Researcher: The target is the clostridial toxin YoeB: MKLEYENPSVEKHFNDFNLMNRKIGKDLTRTTKKRHDQLKAAVNFSIYLSTGLGKPHPLYGNLKGCYWISITGNVRLVVEPDAENLDPASLKKCDSVIIKGVMDYHGQKHEWLIP

The starting design is a 66-residue minibinder: QTIAEELSKFDEDGLDILVGYLDEDEEAFYSKFSPESVKKAKEAFKKYKEEGLTVDELLELLEAAQ

Predicted complex (target, then binder):
Amino acid sequence: MKLEYENPSVEKHFNDFNLMNRKIGKDLTRTTKKRHDQLKAAVNFSIYLSTGLGKPHPLYGNLKGCYWISITGNVRLVVEPDAENLDPASLKKCDSVIIKGVMDYHGQKHEWLIP
Amino acid sequence: QTIAEELSKFDEDGLDILVGYLDEDEEAFYSKFSPESVKKAKEAFKKYKEEGLTVDELLELLEAAQ
């Protein structure tokens, strides 16, 4: 799929994995790059979901319309499929995704690691 | 339903990228298939990488392994 980025800070880190490595460490960067490349490999969002890679999970509330994708047990890649809605028919036509960032969460709290 | 069917949904460039990462422990992907087919698929992925097989040759190995 085509990958877009929420803002210039997110784009900068995903275009320079040495910079990402300095910010979040090599282990998180390696898996984040893997998830990024796996999203790029799928021709639409429905195909990505069918793989189960990263146990993608829809989000609600303030992040409604987004999915999180596992990096580690506490760290997630947050993405928004560029689609009208999250219905199966819309996701089969979805060939673009917006990378919103990398989030770390503990219990009910969450913090953006990227941007 | 099979690993070959799942991977056939990708184009050649996407499949090459994906298979490069399936050498790693991706339990969420592998748990959908029988342990026997997973073992054979992992052998096919290693052969693909080590011997420089084409994507078509890899898919043939996966089909034969089902």

How does it sit?

Modeller: Structures and binding changes alike come from computed predictions, not measurements. The binder's Phe10 rests on a largely nonpolar target patch of Ala41, Ala42, Ile47 and Thr51. Binder Tyr21 hydrogen-bonds to target Lys33 and Asp37, and binder Glu26 pairs with target Lys34 and Arg35. Binder Glu6 and Lys32 make hydrogen bonds around target Ser50.

Researcher: Is I17T bad news for binding?

Modeller: No, predicted binding rises, and this becomes the parent sequence. In helix 2, threonine lies against target Asp37 and Ala41 just as isoleucine does. A smaller, more polar side chain may be a better neighbour for the aspartate.

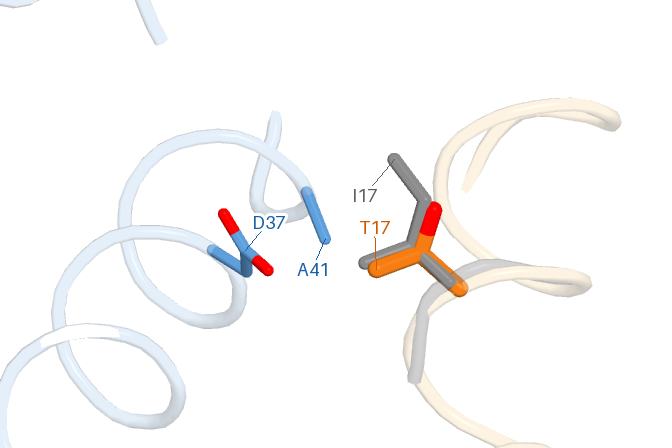
I17T beside target Asp37 and Ala41, with the old side chain gray, the new one orange and target residues blue. Here and below, any dashes link polar atoms that lie close in one sampled model; the description keeps to bonds found in a majority of the models.

Researcher: Is A28G enhancing, neutral or detrimental?

Modeller: Enhancing, by prediction, so it stays. The helix 3 alanine leans on target Lys55, whereas glycine only grazes that area, and binder Glu27 gains a salt bridge to the lysine. Removing the methyl may make room for that pairing.

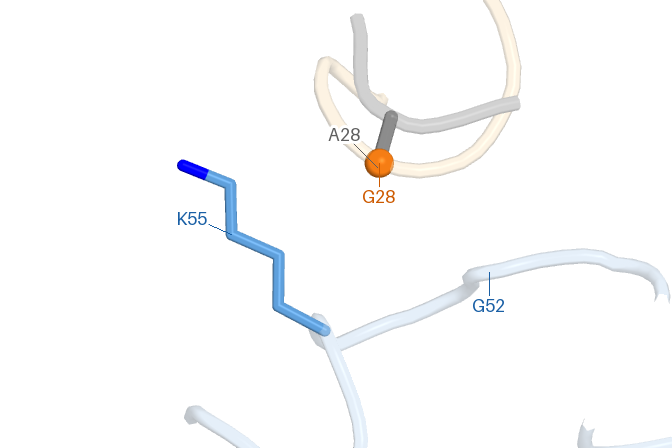
A28G with target Gly52 and Lys55.

Researcher: Is the mutant with E6D, G14K, E24A and E26R stronger or weaker than the parent sequence?

Modeller: Far weaker in the prediction, with no reliable placement. In the parent sequence, binder Glu6 hydrogen-bonds to target Ser50 and Thr51, and binder Gly14 skims target Ala41. The binder's loop glutamates, Glu24 and Glu26, pair with the target's Arg30, Lys34 and Arg35 cluster. Removing both and adding arginine probably creates repulsion, though no mutation is isolated.

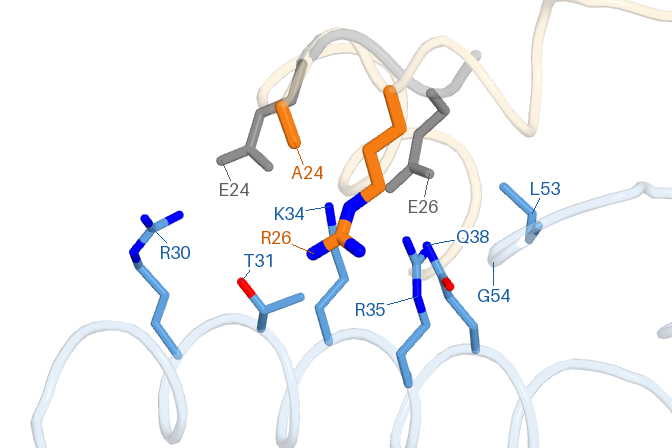
E26R and E24A, overlaid on the earlier pose, near target Arg30, Lys34 and Arg35.

Researcher: Do D16K and K32Q make the binder stick better?

Modeller: Yes, modelled binding improves greatly, and both carry forward. Position 16, in helix 2, has no lasting target contact either way. In helix 3, glutamine keeps lysine's hydrogen bonds to the backbone of target Ser50 and Thr51. These contacts don't explain the gain.

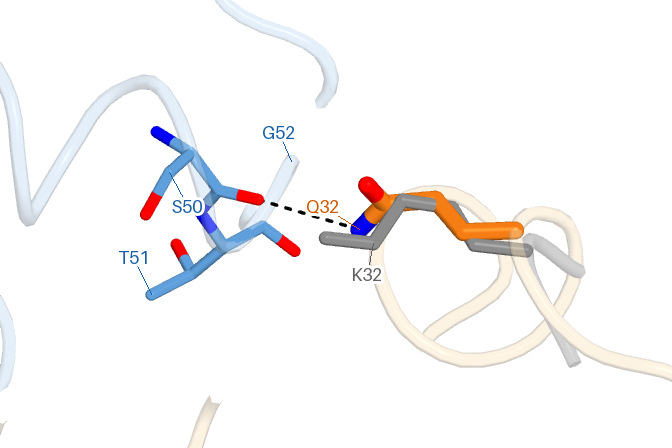
K32Q with target Ser50, Thr51 and Gly52.

Researcher: Does G14R hurt?

Modeller: Yes, predicted binding suffers badly. Arginine reaches target Ala41 and Val43, where glycine hardly makes contact, but binder Thr17 loses its hold on Ala41. The bulk may disturb how helix 2 sits.

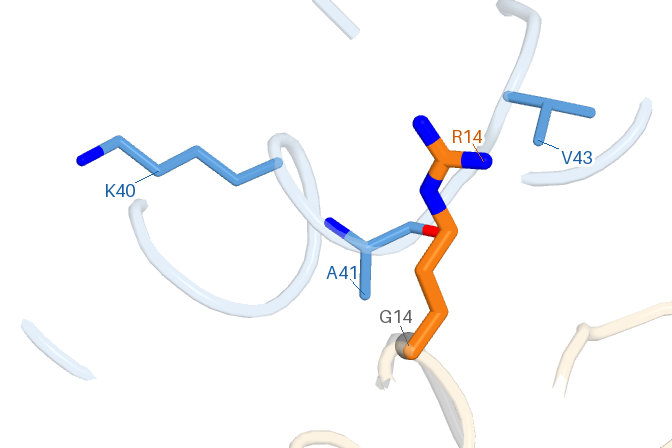
G14R with target Lys40, Ala41 and Val43.

Researcher: How would you classify E6I with L18I?

Modeller: Enhancing for computed affinity, and both are kept. In helix 1, Ile6 gives up glutamate's hydrogen bonds and nestles against target Ser50 and Thr51. In helix 2, Ile18 settles onto target Gln38 and Ala41, whereas leucine only brushes Gln38 and Leu53. Better packing at either position could be responsible.

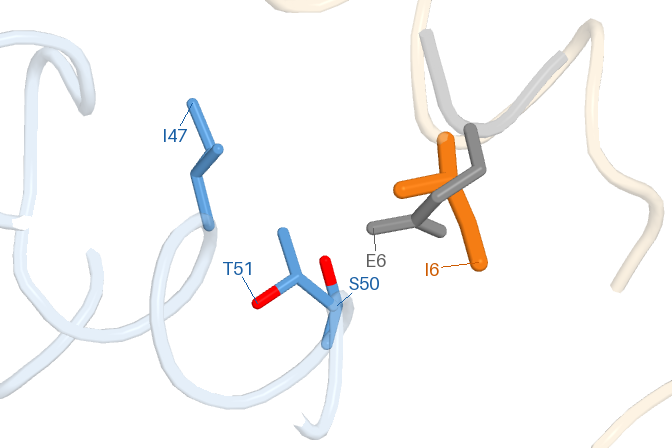
E6I with target Ile47, Ser50 and Thr51.

Researcher: Is the Y21F, E26D mutant stronger or weaker?

Modeller: Much weaker, as modelled. In helix 2, phenylalanine still lies on target Lys34 and Asp37 but lacks the hydroxyl that bonds to Asp37. The shorter Asp26 keeps the salt bridge to target Arg35, but both it and binder Glu24 lose Lys34. Either mutation could be costly.

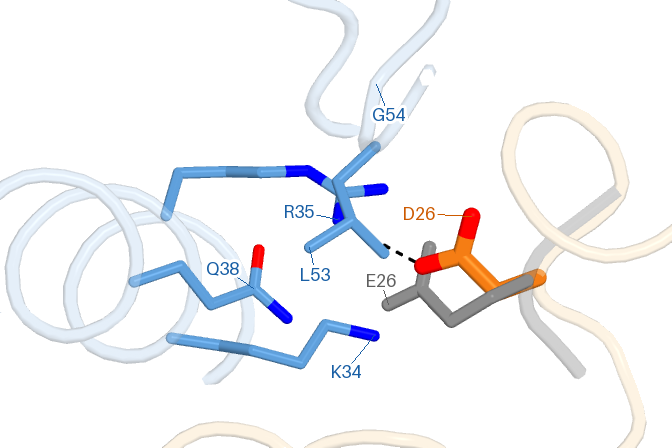
E26D with target Lys34, Arg35 and Leu53.

Researcher: Does K9Q improve binding?

Modeller: No, predicted binding stays roughly where it is, so the parent sequence keeps lysine. Both side chains rest on target Ile47 from helix 1, suggesting the charge matters little.

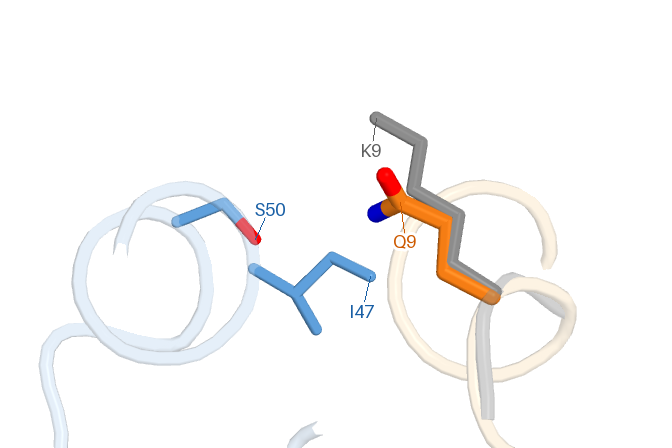
K9Q with target Ile47 and Ser50.

Researcher: Are I6K and Y21F bad news?

Modeller: Yes, expected binding falls sharply. Lys6 trades packing on target Ser50 and Thr51 for a hydrogen bond to Ser50's backbone, which binder Gln32 loses. Phe21 adds contact with target Gln38 but again cannot bond to Asp37, and binder Glu24 again loses target Lys34. The mutations' effects can't be separated.

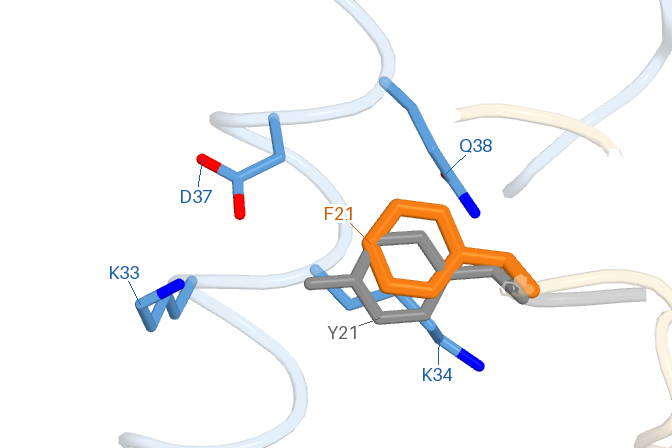
Y21F with target Lys34, Asp37 and Gln38.

Researcher: Enhancing, neutral or detrimental: D11E, I18V, L22I and E26Q together?

Modeller: Strongly detrimental, by prediction. The binder's loop residue Glu11 newly touches target Val43, but Val18 largely withdraws from target Gln38 and Ala41, and Ile22 loses a faint contact with target Leu53. Neutral Gln26 gives up the salt bridges to target Lys34 and Arg35. Binder Asp25 takes them over, apparently without making up for the losses, which include binder Glu24's bridge to Lys34.

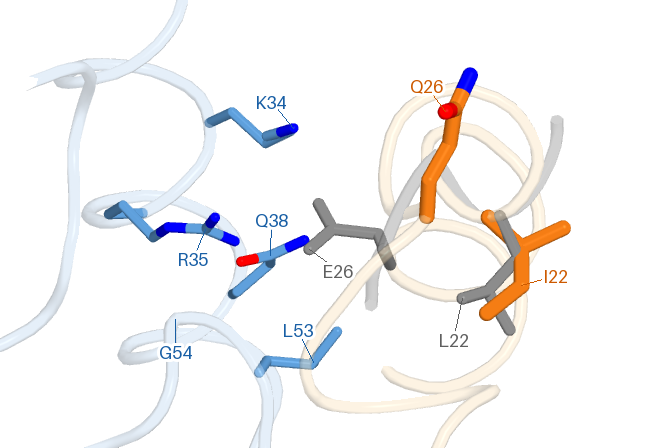
E26Q and L22I with target Lys34, Arg35 and Leu53.

Researcher: Is the mutant combining K9Q, E27P, A44I and V55S stronger or weaker?

Modeller: Stronger in the prediction, and it becomes the parent sequence. Gln9 stays on target Ile47 and now hydrogen-bonds to Ser50. Pro27, in helix 3, replaces the salt bridge to target Lys55 with packing, while binder Phe29 leaves target Leu53. Positions 44 and 55, in binder helices 4 and 5, stay off the interface. Since K9Q alone is neutral, the gain probably needs at least one of the others.

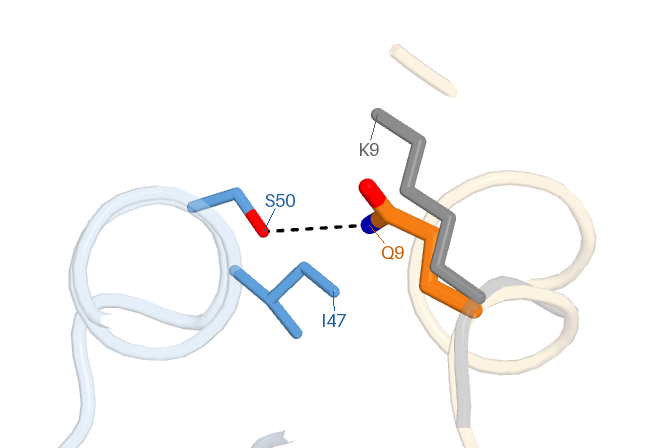
K9Q beside target Ile47 and Ser50.

Researcher: Do I6V, D25E, E26R and Q32K tighten binding?

Modeller: No, computed binding is far worse, and the placement is uncertain. Valine shortens the side chain facing target Ser50 and Thr51, lysine reverses the earlier K32Q, and Glu25 replaces a residue that just grazes target Lys34. Arginine facing target Lys34 and Arg35 is again a plausible cause, though unproven.

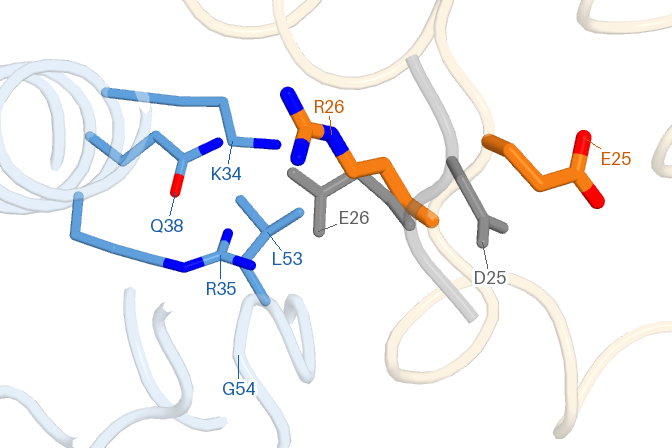
E26R and D25E, overlaid on the earlier pose, near target Lys34 and Arg35.

Researcher: Is G28F bad for binding?

Modeller: Yes, predicted binding drops. Unlike glycine, the ring presses on target Gly54, Lys55 and Ser70, and some contacts form elsewhere. However, binder Pro27 loses target Lys55, and binder Ile6 and Gln32 lose target Ser50. The ring may shift the binder out of a better fit.

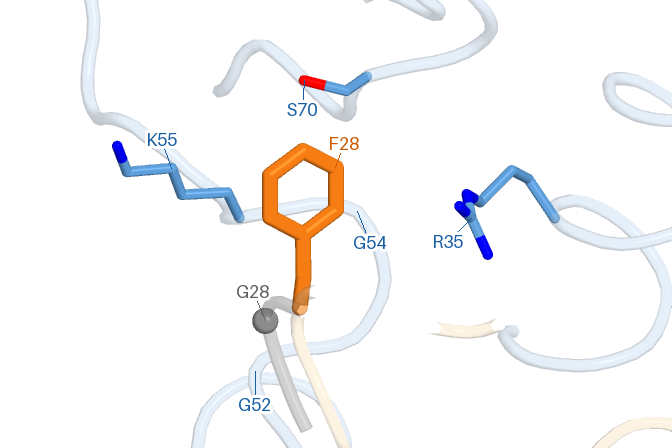
G28F with target Gly54, Lys55 and Ser70.

Researcher: How does F10N affect affinity?

Modeller: It is highly detrimental, as modelled. Phenylalanine, in a binder loop, covers target Ala41, Ala42, Ile47 and Thr51, a patch that small, polar asparagine scarcely reaches. Binder Ile6 and Ile18 lose packing too, suggesting the ring anchors its surroundings.

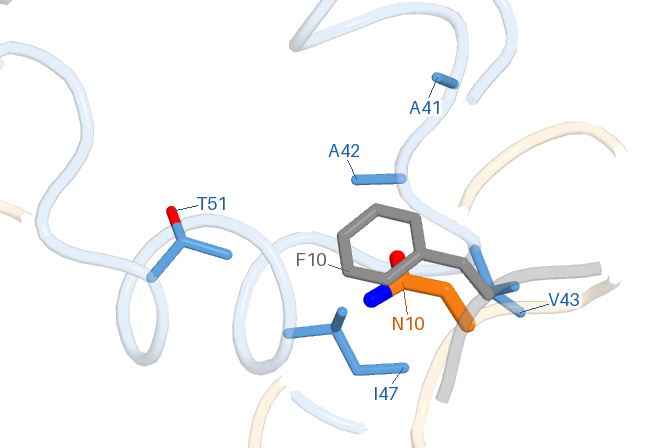
F10N with target Ala41, Ala42, Ile47 and Thr51.

Researcher: Is the Q9I mutant stronger or weaker than the parent sequence?

Modeller: Far weaker, by prediction. Isoleucine still meets target Ile47 but cannot hydrogen-bond to Ser50, and binder Ile6 loses that serine too. Lysine is tolerated without the bond, so isoleucine's branched, nonpolar shape may also be at fault.

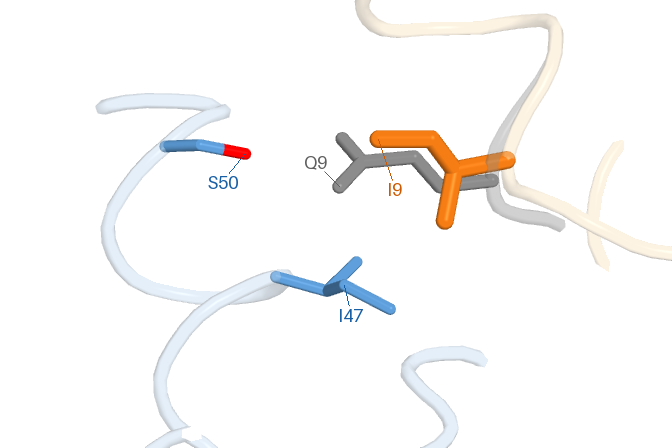
Q9I with target Ile47 and Ser50.

Researcher: Do I6L, Q9V, E24D and F29Q help the binder stick?

Modeller: No, expected binding is much worse, with no dependable structure to read. In the parent sequence, binder Ile6, Gln9 and Phe29 surround the target's Ile47, Ser50 and Thr51 patch, while binder Glu24 reaches target Arg30 and Lys34. Disturbing either region could explain it.

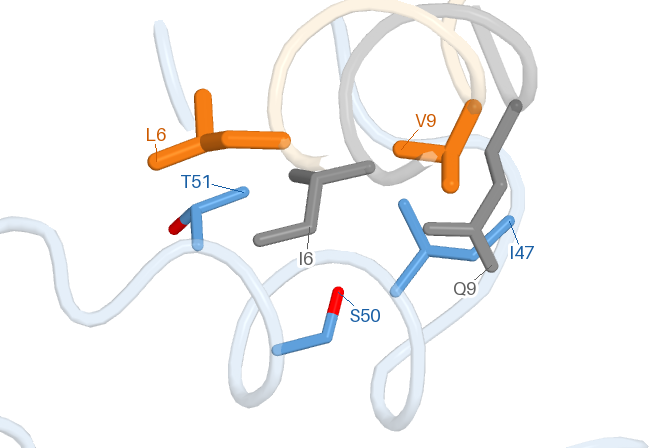
Q9V and I6L with target Ile47, Ser50 and Thr51.

Researcher: Are G14V and Q32L bad news?

Modeller: Yes, modelled binding suffers greatly, and no clear docking emerges. Valine adds bulk where glycine skims target Ala41, and leucine's side chain cannot make glutamine's hydrogen bonds to the target backbone. Either may contribute.

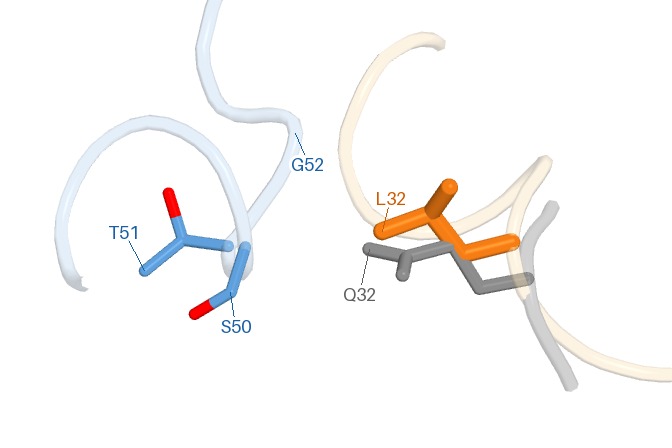
Q32L with target Ser50, Thr51 and Gly52.

Researcher: Which design comes out best?

Modeller: The one carrying E6I, K9Q, D16K, I17T, L18I, E27P, A28G, K32Q, A44I and V55S, predicted to bind far better than the start, with a confidently modelled interface: QTIAEILSQFDEDGLKTIVGYLDEDEPGFYSQFSPESVKKAKEIFKKYKEEGLTSDELLELLEAAQ

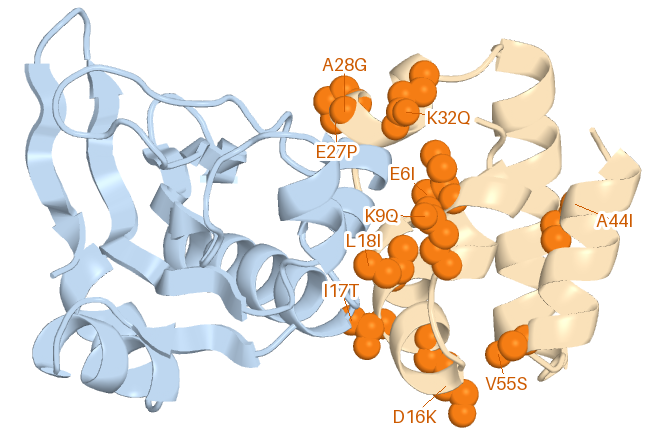
The final complex, with the target pale blue, the binder pale orange and side chains that differ from the start as orange spheres.

Researcher: What does this target want from a binder?

Modeller: The predictions favor a large hydrophobic group, Phe10, on the target's Ala41 and Ile47 patch, with packing from binder Ile6, Thr17 and Ile18. They favor glutamates at 24 and 26 facing target Arg30, Lys34 and Arg35, tyrosine at 21 bonding to target Asp37, and glutamines at 9 and 32 bonding around target Ser50. The evidence for positions 6, 18, 21, 24, 26 and 32 comes only from combined mutations.

Avoid bulk at binder Gly14 and Gly28, a small polar residue at 10, isoleucine at 9 and, probably, positive charge at 26. A new contact can accompany weaker predicted binding when existing ones are lost.